# A nanobody on the helical face of SdhE

A phenylalanine juts from a helix of the FAD assembly factor SdhE, from an Alphaproteobacteria bacterium, with lysine, arginine and tyrosine for neighbors. This mix of rings and positive charge was the site for a nanobody, modified through side-chain swaps. All structures here were generated by a model, and the effects on binding were predicted from them rather than measured.

Target: MNTAHSEDVESRRKRLRFRSHYRGMKEMDLLMGSFAVSHIDEFGHEQLDFYEALLDADDLDVWSWITGKPAPNDFDTPVLQMIRDFKFYEHNN

Starting nanobody: QVQLVESGGGLVQVGGSLRLSCVVSGSVPSLLFMGWYRQAPGKRREMVADISNLGDTFYAGSVKGRFTISRDNAKKTSYLQMNNVKPEDTGVYYCRLDGSRAYWGQGTQVTVSS

Here is the predicted structure of the unmutated complex.
């Protein structure tokens, strides 16, 4: 990851929360937007590095990794596993 | 095919000003975030400024109050106004576009001299 920690962590959380809601793919908008609402406030810079890498990657690739295909090593992180385990439908009941 | 072309880099004296521009060409389905990153020699690339399609702006703490990001959606262009520059602002500045994936420019050198 190429982000230095000169950005305040609260500002970084807000910025990446915005990015999570604007993916351009309905399934990703719902999943990533809901995930960010639930989890991003607990992320420090290291988890935000992993998360930002996913937001930078191709949305179709990320969707495939979430829905069953293996992720490349650079993306096979604890944050990806948290997203795979996320049950946003239960939160939206 | 998407291309990002930075311009406006160069030499600038401490305390001076410089304006960087980044023009996006090619077919881009969405222009969600446009931003600027920089990399100094021997350091990791860092976020400098970011601006959403709604006009929300974000800055690294080291540049807040000195740099201003803006965008012109009709021209598919972002601007980084760099004021009161310091030696630590020296580095290669990369334009970034966020869509369904990240797109990067080739970078433009900014060198702050005393």

Numbering runs sequentially along each chain, without an antibody scheme. The phenylalanine, target F18, lay among K14, R15, R19 and Y22, facing the binder's CDR1 and CDR2 loops, while CDR3 reached target D56 and D59. Each candidate was built on and compared with the template, the best design so far. Swaps always refer to the binder.

## The helix around target F18

The first candidate, D50N+F58P, changed CDR2, where D50 formed a salt bridge with target R15 and F58 lay against target K14, R15 and F18. The modelled interface deteriorated. No reliable pose emerged, plausibly because the arginine lost both its charge partner and its aromatic cover.

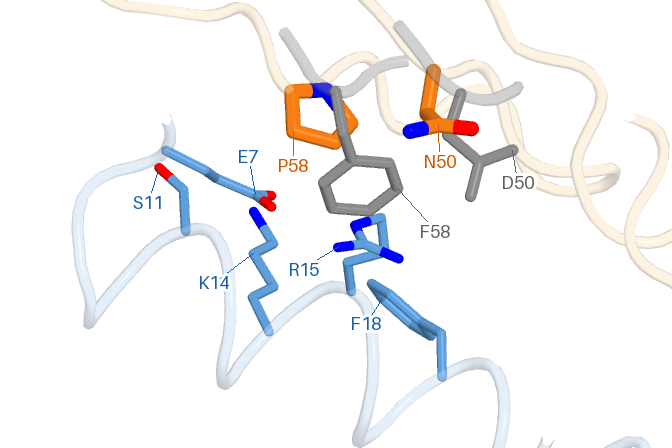
D50N+F58P near target K14, R15 and F18, with old side chains in gray, new ones in orange and target residues in blue. These views use one predicted model apiece and draw its polar contacts as dashes; the discussion ignores those that don't recur across predictions.

Next came L32Y+N53M+S100N. Binder L32 touched target Y22, N53 had no steady partner, and S100 made a backbone hydrogen bond with target D59. A predicted gain made this the template. The tyrosine spanned target Y22, R23 and G24, the methionine also met Y22, and the backbone bond survived. Broader packing around that ring may have helped, though no swap was tested alone.

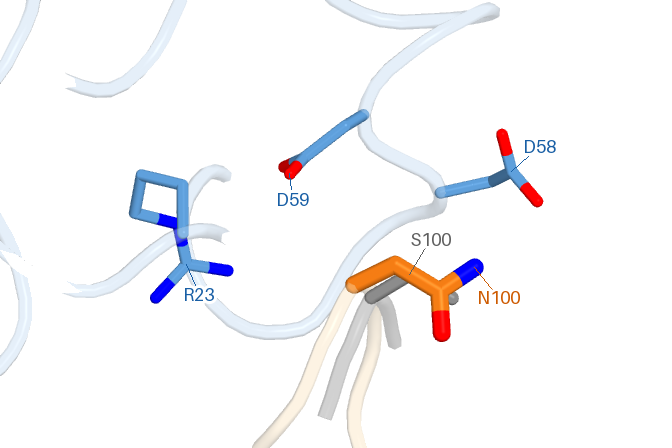
S100N beside target R23, D58 and D59.

F33M+S52N replaced a CDR1 ring resting on target F18 and R19 and a CDR2 serine with no lasting contact. The modelled interface improved, and both swaps were carried forward. Binder M33 reached target R15 as well as F18 and R19, while N52 settled against F18. A flexible methionine may have fitted between the arginines better than a rigid ring.

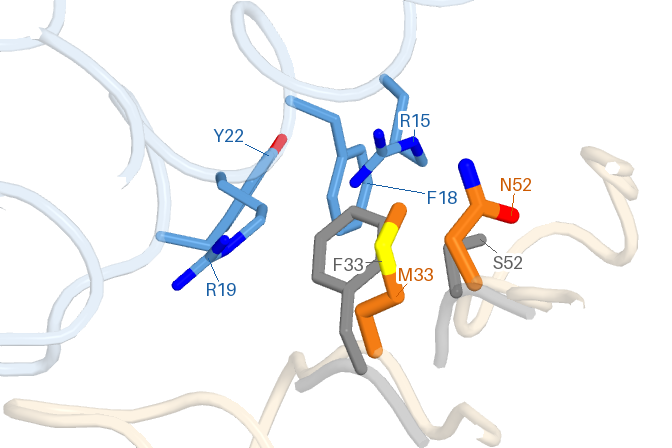
F33M+S52N among target R15, F18, R19 and Y22.

## CDR2 and the far end of CDR3

In L54K+D56Q+A102V, the old leucine touched target F18, the aspartate grazed target K14, and the alanine sat against target D56, bonded backbone to backbone. The result was a predicted loss. The pose shifted, both new CDR2 residues met target Y22, and the valine kept the packing without the bond. Making CDR2 more positive probably suited this basic helix poorly.

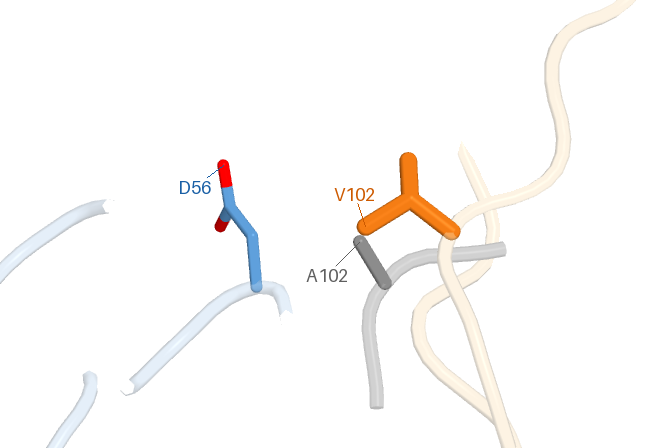
A102V next to target D56.

F58L+R101H altered the ring on target K14 and R15 and an arginine that skimmed target R23 and L55 through D58. The modelled interface deteriorated sharply. Leucine reached target K14, R15 and F18, and histidine met target D58, but the binder moved and its framework Y37 lost a hydrogen bond to target E52. The local contacts alone did not explain so large a drop.

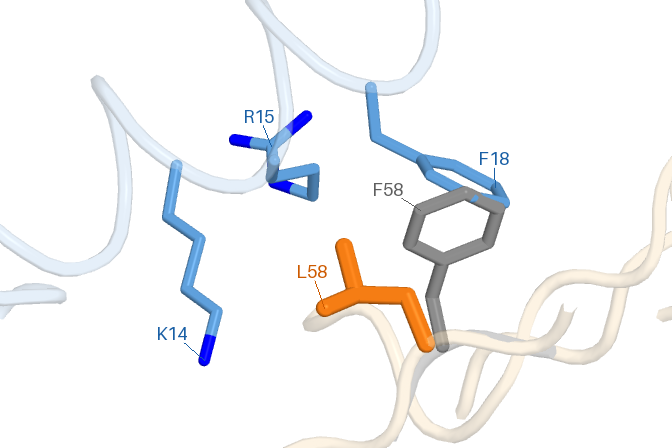
F58L near target K14, R15 and F18, with the old binder laid onto the new pose.

M53S+F58E+D98Q changed that same ring, a methionine now only brushing target F18, and an aspartate salt-bridged to target R19. A large predicted loss followed, with no dependable placement of the binder. An acid at position 58 apparently could not make up for the missing ring and salt bridge, even beside basic residues.

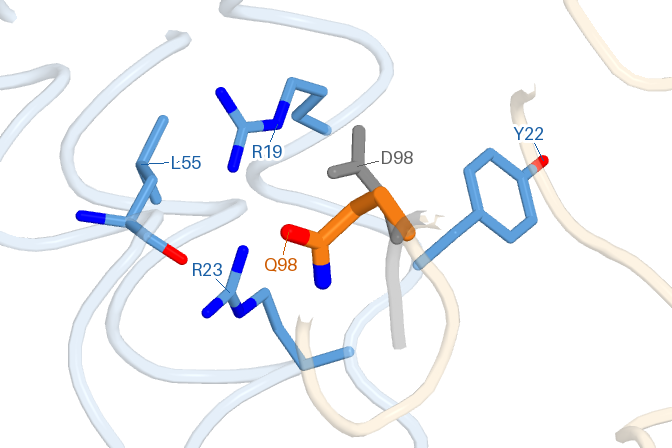
D98Q overlaid on the template's pose, near target R19, Y22, R23 and L55.

## CDR3 beside target R19 and R23

Before R96D+D98G+G99S, binder R96 sat near the like charges of target R15 and R19, D98 paired with R19, and G99 lightly touched target Y22 and R23. The modelled interface became far worse, and the pose was uncertain. Any relief from repulsion may have been outweighed by removing the aspartate already positioned at R19.

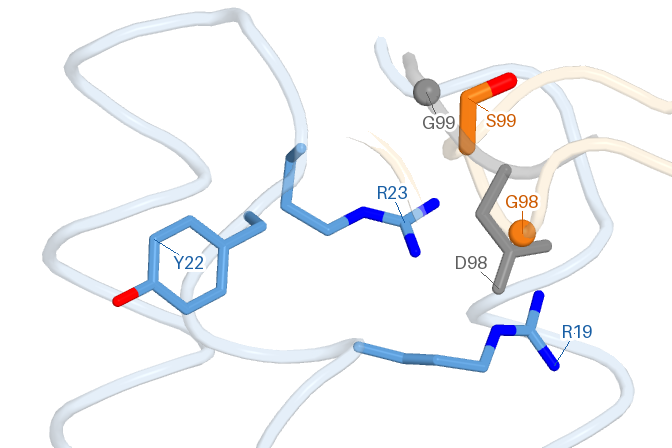
D98G+G99S overlaid on the template's pose, beside target R19, Y22 and R23.

F58Q+G99W+N100K replaced the ring over target K14 and R15, the same glycine, and an asparagine whose backbone bonded to target R23 and D59. The predicted loss was severe, leaving no trustworthy pose. Lost aromatic packing, crowding in the loop and added positive charge were all possible causes.

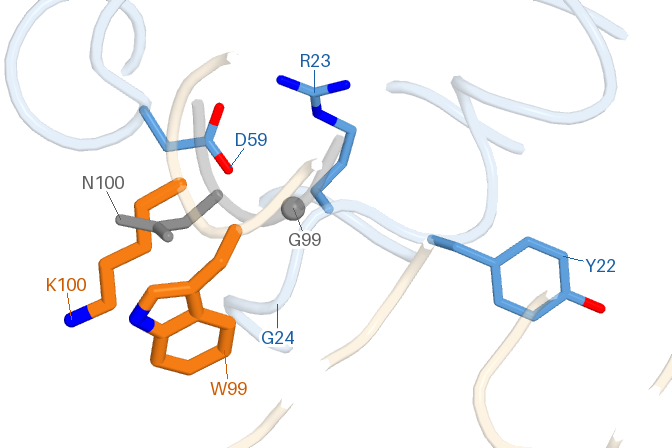
G99W+N100K near target Y22, R23, G24 and D59.

Y32Q+G99R+R101K involved only light contacts: the tyrosine now grazed target F18, the glycine target Y22 and R23, and the arginine target R23 and the stretch around D56. The modelled interface deteriorated badly. The binder found no settled position, perhaps because the new arginine put bulk and like charge beside target R23.

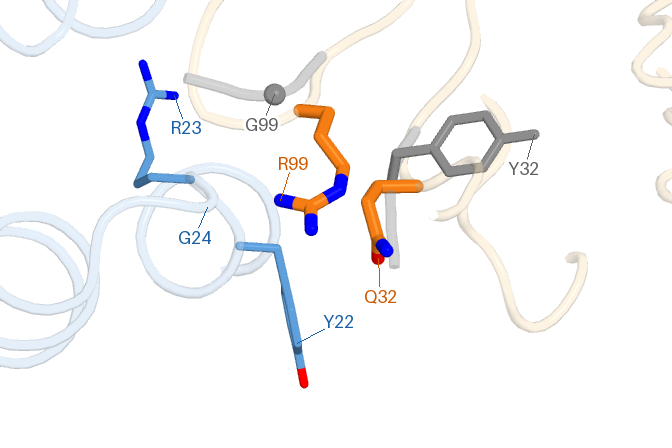
Y32Q+G99R overlaid on the template's pose, near target Y22, R23 and G24.

## CDR1 and its neighboring loops

Y32R+D56Y+F58I exchanged residues that respectively brushed target F18, brushed target K14, and covered K14 and R15. This brought a large predicted loss and no clear pose. Adding an arginine while removing an acid likely worked against the target's charge, and branched isoleucine may have been a poor substitute for a flat ring.

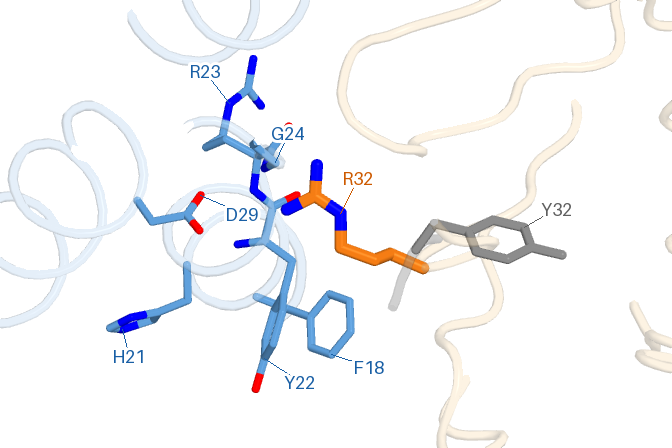
Y32R overlaid on the template's pose, among target F18, H21, Y22 and R23.

In L31S+R96D+N100D, the leucine had no regular partner, the arginine lay near target R15 and R19, and the asparagine bonded to target R23 and D59 through its backbone. The modelled interface deteriorated greatly, with no reliable pose. Extra negative charge may have been unwelcome so close to target D56 and D59.

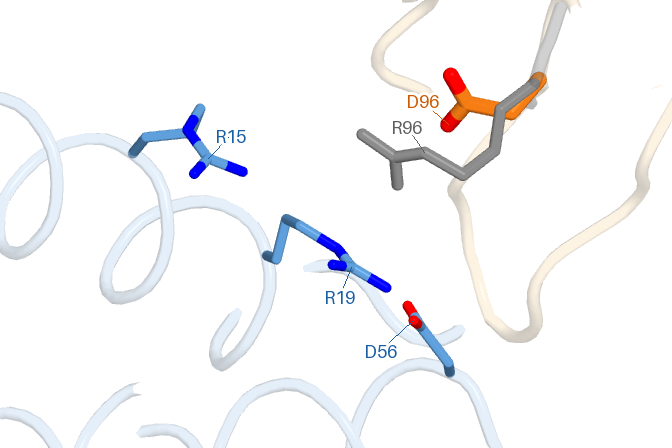
R96D overlaid on the template's pose, with target R15, R19 and D56.

L31Y+Y32W+N100G revisited that unengaged leucine, the tyrosine grazing target F18, and the backbone-bonded asparagine. The outcome was a predicted loss. Position 31 stayed out of steady contact, tryptophan lay against target Y22, and glycine kept the backbone bonds but lost the packing against target D59. A looser loop was one possible cost, though the contacts gave no clear answer.

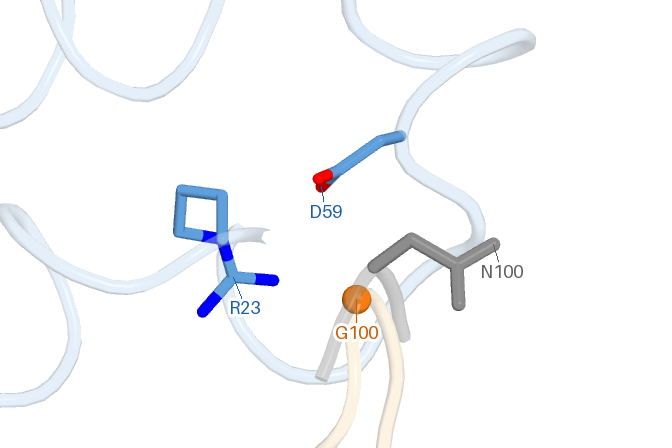
N100G beside target R23 and D59.

P29S+G99S+A102I changed a CDR1 proline without steady contacts, the glycine near target Y22 and R23, and the alanine on target D56. The modelled interface improved, making this the template. Binder S29 remained unengaged, S99 grazed target R23, and I102 pressed against target D56 without the backbone bond. Elsewhere, binder D56 gained a salt bridge to target K14, which may have helped offset losses such as binder Y37's bond to target E52.

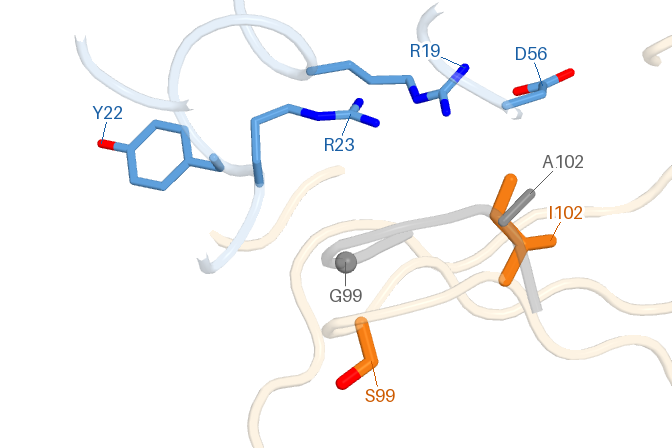
G99S+A102I with target R19, Y22, R23 and D56.

## CDR2 along target K14

D56F+R96T+S99N replaced the aspartate paired with target K14, an arginine now paired with target D56, and the serine near target R23. The predicted loss was large, and no pose was dependable. Removing salt bridges on opposite sides of the interface was the likely reason.

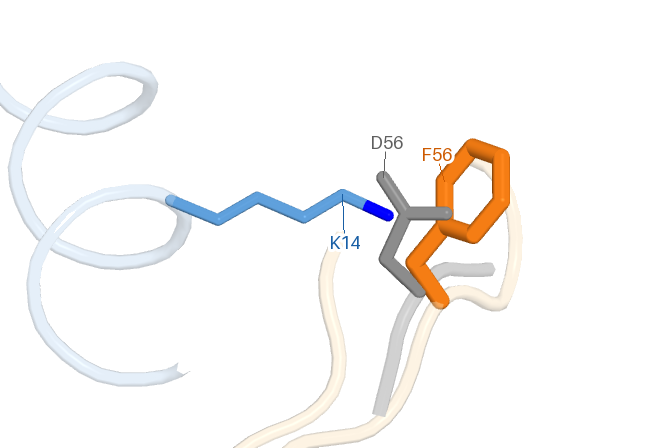
Binder D56F overlaid on the template's pose, beside target K14.

For L54Y+F58W+I102L, the outgoing leucine touched target F18, the phenylalanine target K14 and R15, and the isoleucine target D56. The modelled interface deteriorated. Each replacement kept those partners, and tryptophan added hydrogen bonds to target S11, but binder D56 lost its bridge to target K14. Larger rings on either side may have displaced that aspartate.

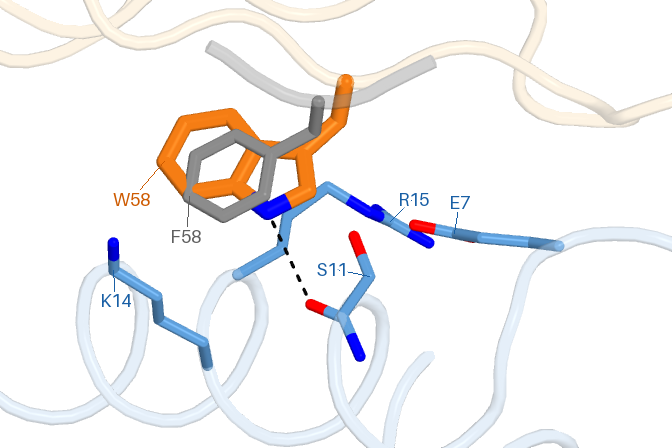
F58W near target E7, S11, K14 and R15.

Y32R+L54F+D56H changed residues resting on target Y22, F18 and K14, respectively. A steep predicted loss resulted, with no convincing pose. The swaps removed a salt bridge and added positive charge, probably a poor combination against this helix.

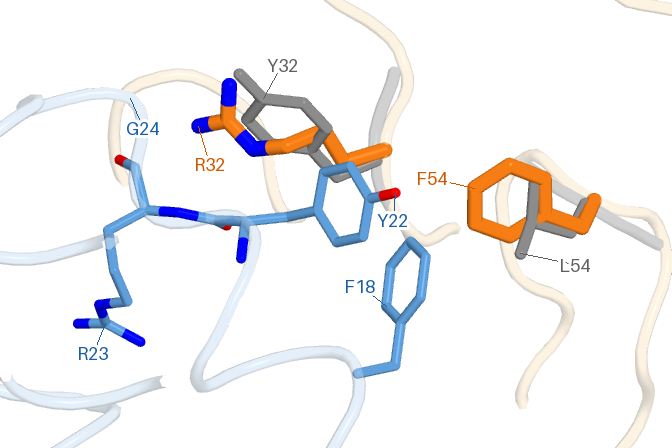
Y32R+L54F overlaid on the template's pose, near target F18, Y22, R23 and G24.

## The whole interface

The best design combined L32Y+N53M+S100N, F33M+S52N and P29S+G99S+A102I. Its interface was modelled with confidence and showed a large predicted gain over the start.

Final nanobody: QVQLVESGGGLVQVGGSLRLSCVVSGSVSSLYMMGWYRQAPGKRREMVADINMLGDTFYAGSVKGRFTISRDNAKKTSYLQMNNVKPEDTGVYYCRLDSNRIYWGQGTQVTVSS

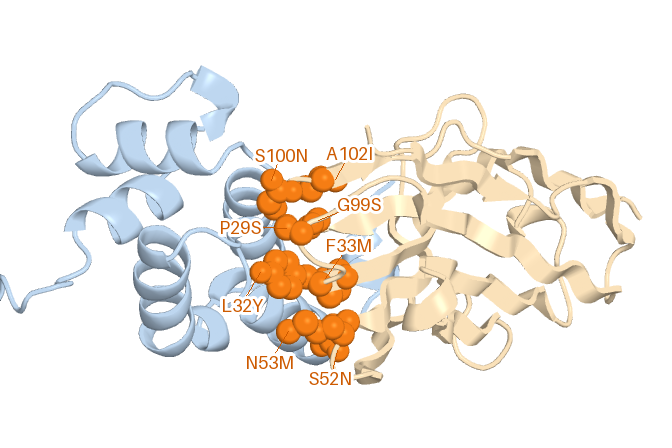
The final complex, with the target in pale blue, the binder in pale orange and side chains that differ from the start as orange spheres.

The predictions favored surrounding target F18 and Y22 with a tyrosine at binder position 32, flexible methionines at 33 and 53, asparagine at 52 and leucine at 54. They also favored acids facing the basic helix: binder D50 with target R15, binder D56 with target K14, and binder D98 with target R19. Phenylalanine at 58 covered target K14 and R15, and every candidate replacing it lost ground. Opposite target D56, the preferred design held arginine at 96 and a nonpolar isoleucine at 102.

The predictions disfavored removing those charged partners, adding positive charge toward the helix, or placing bulky residues at 99, where a small serine was tolerated. Because swaps always came in groups, these preferences describe combinations more securely than single residues.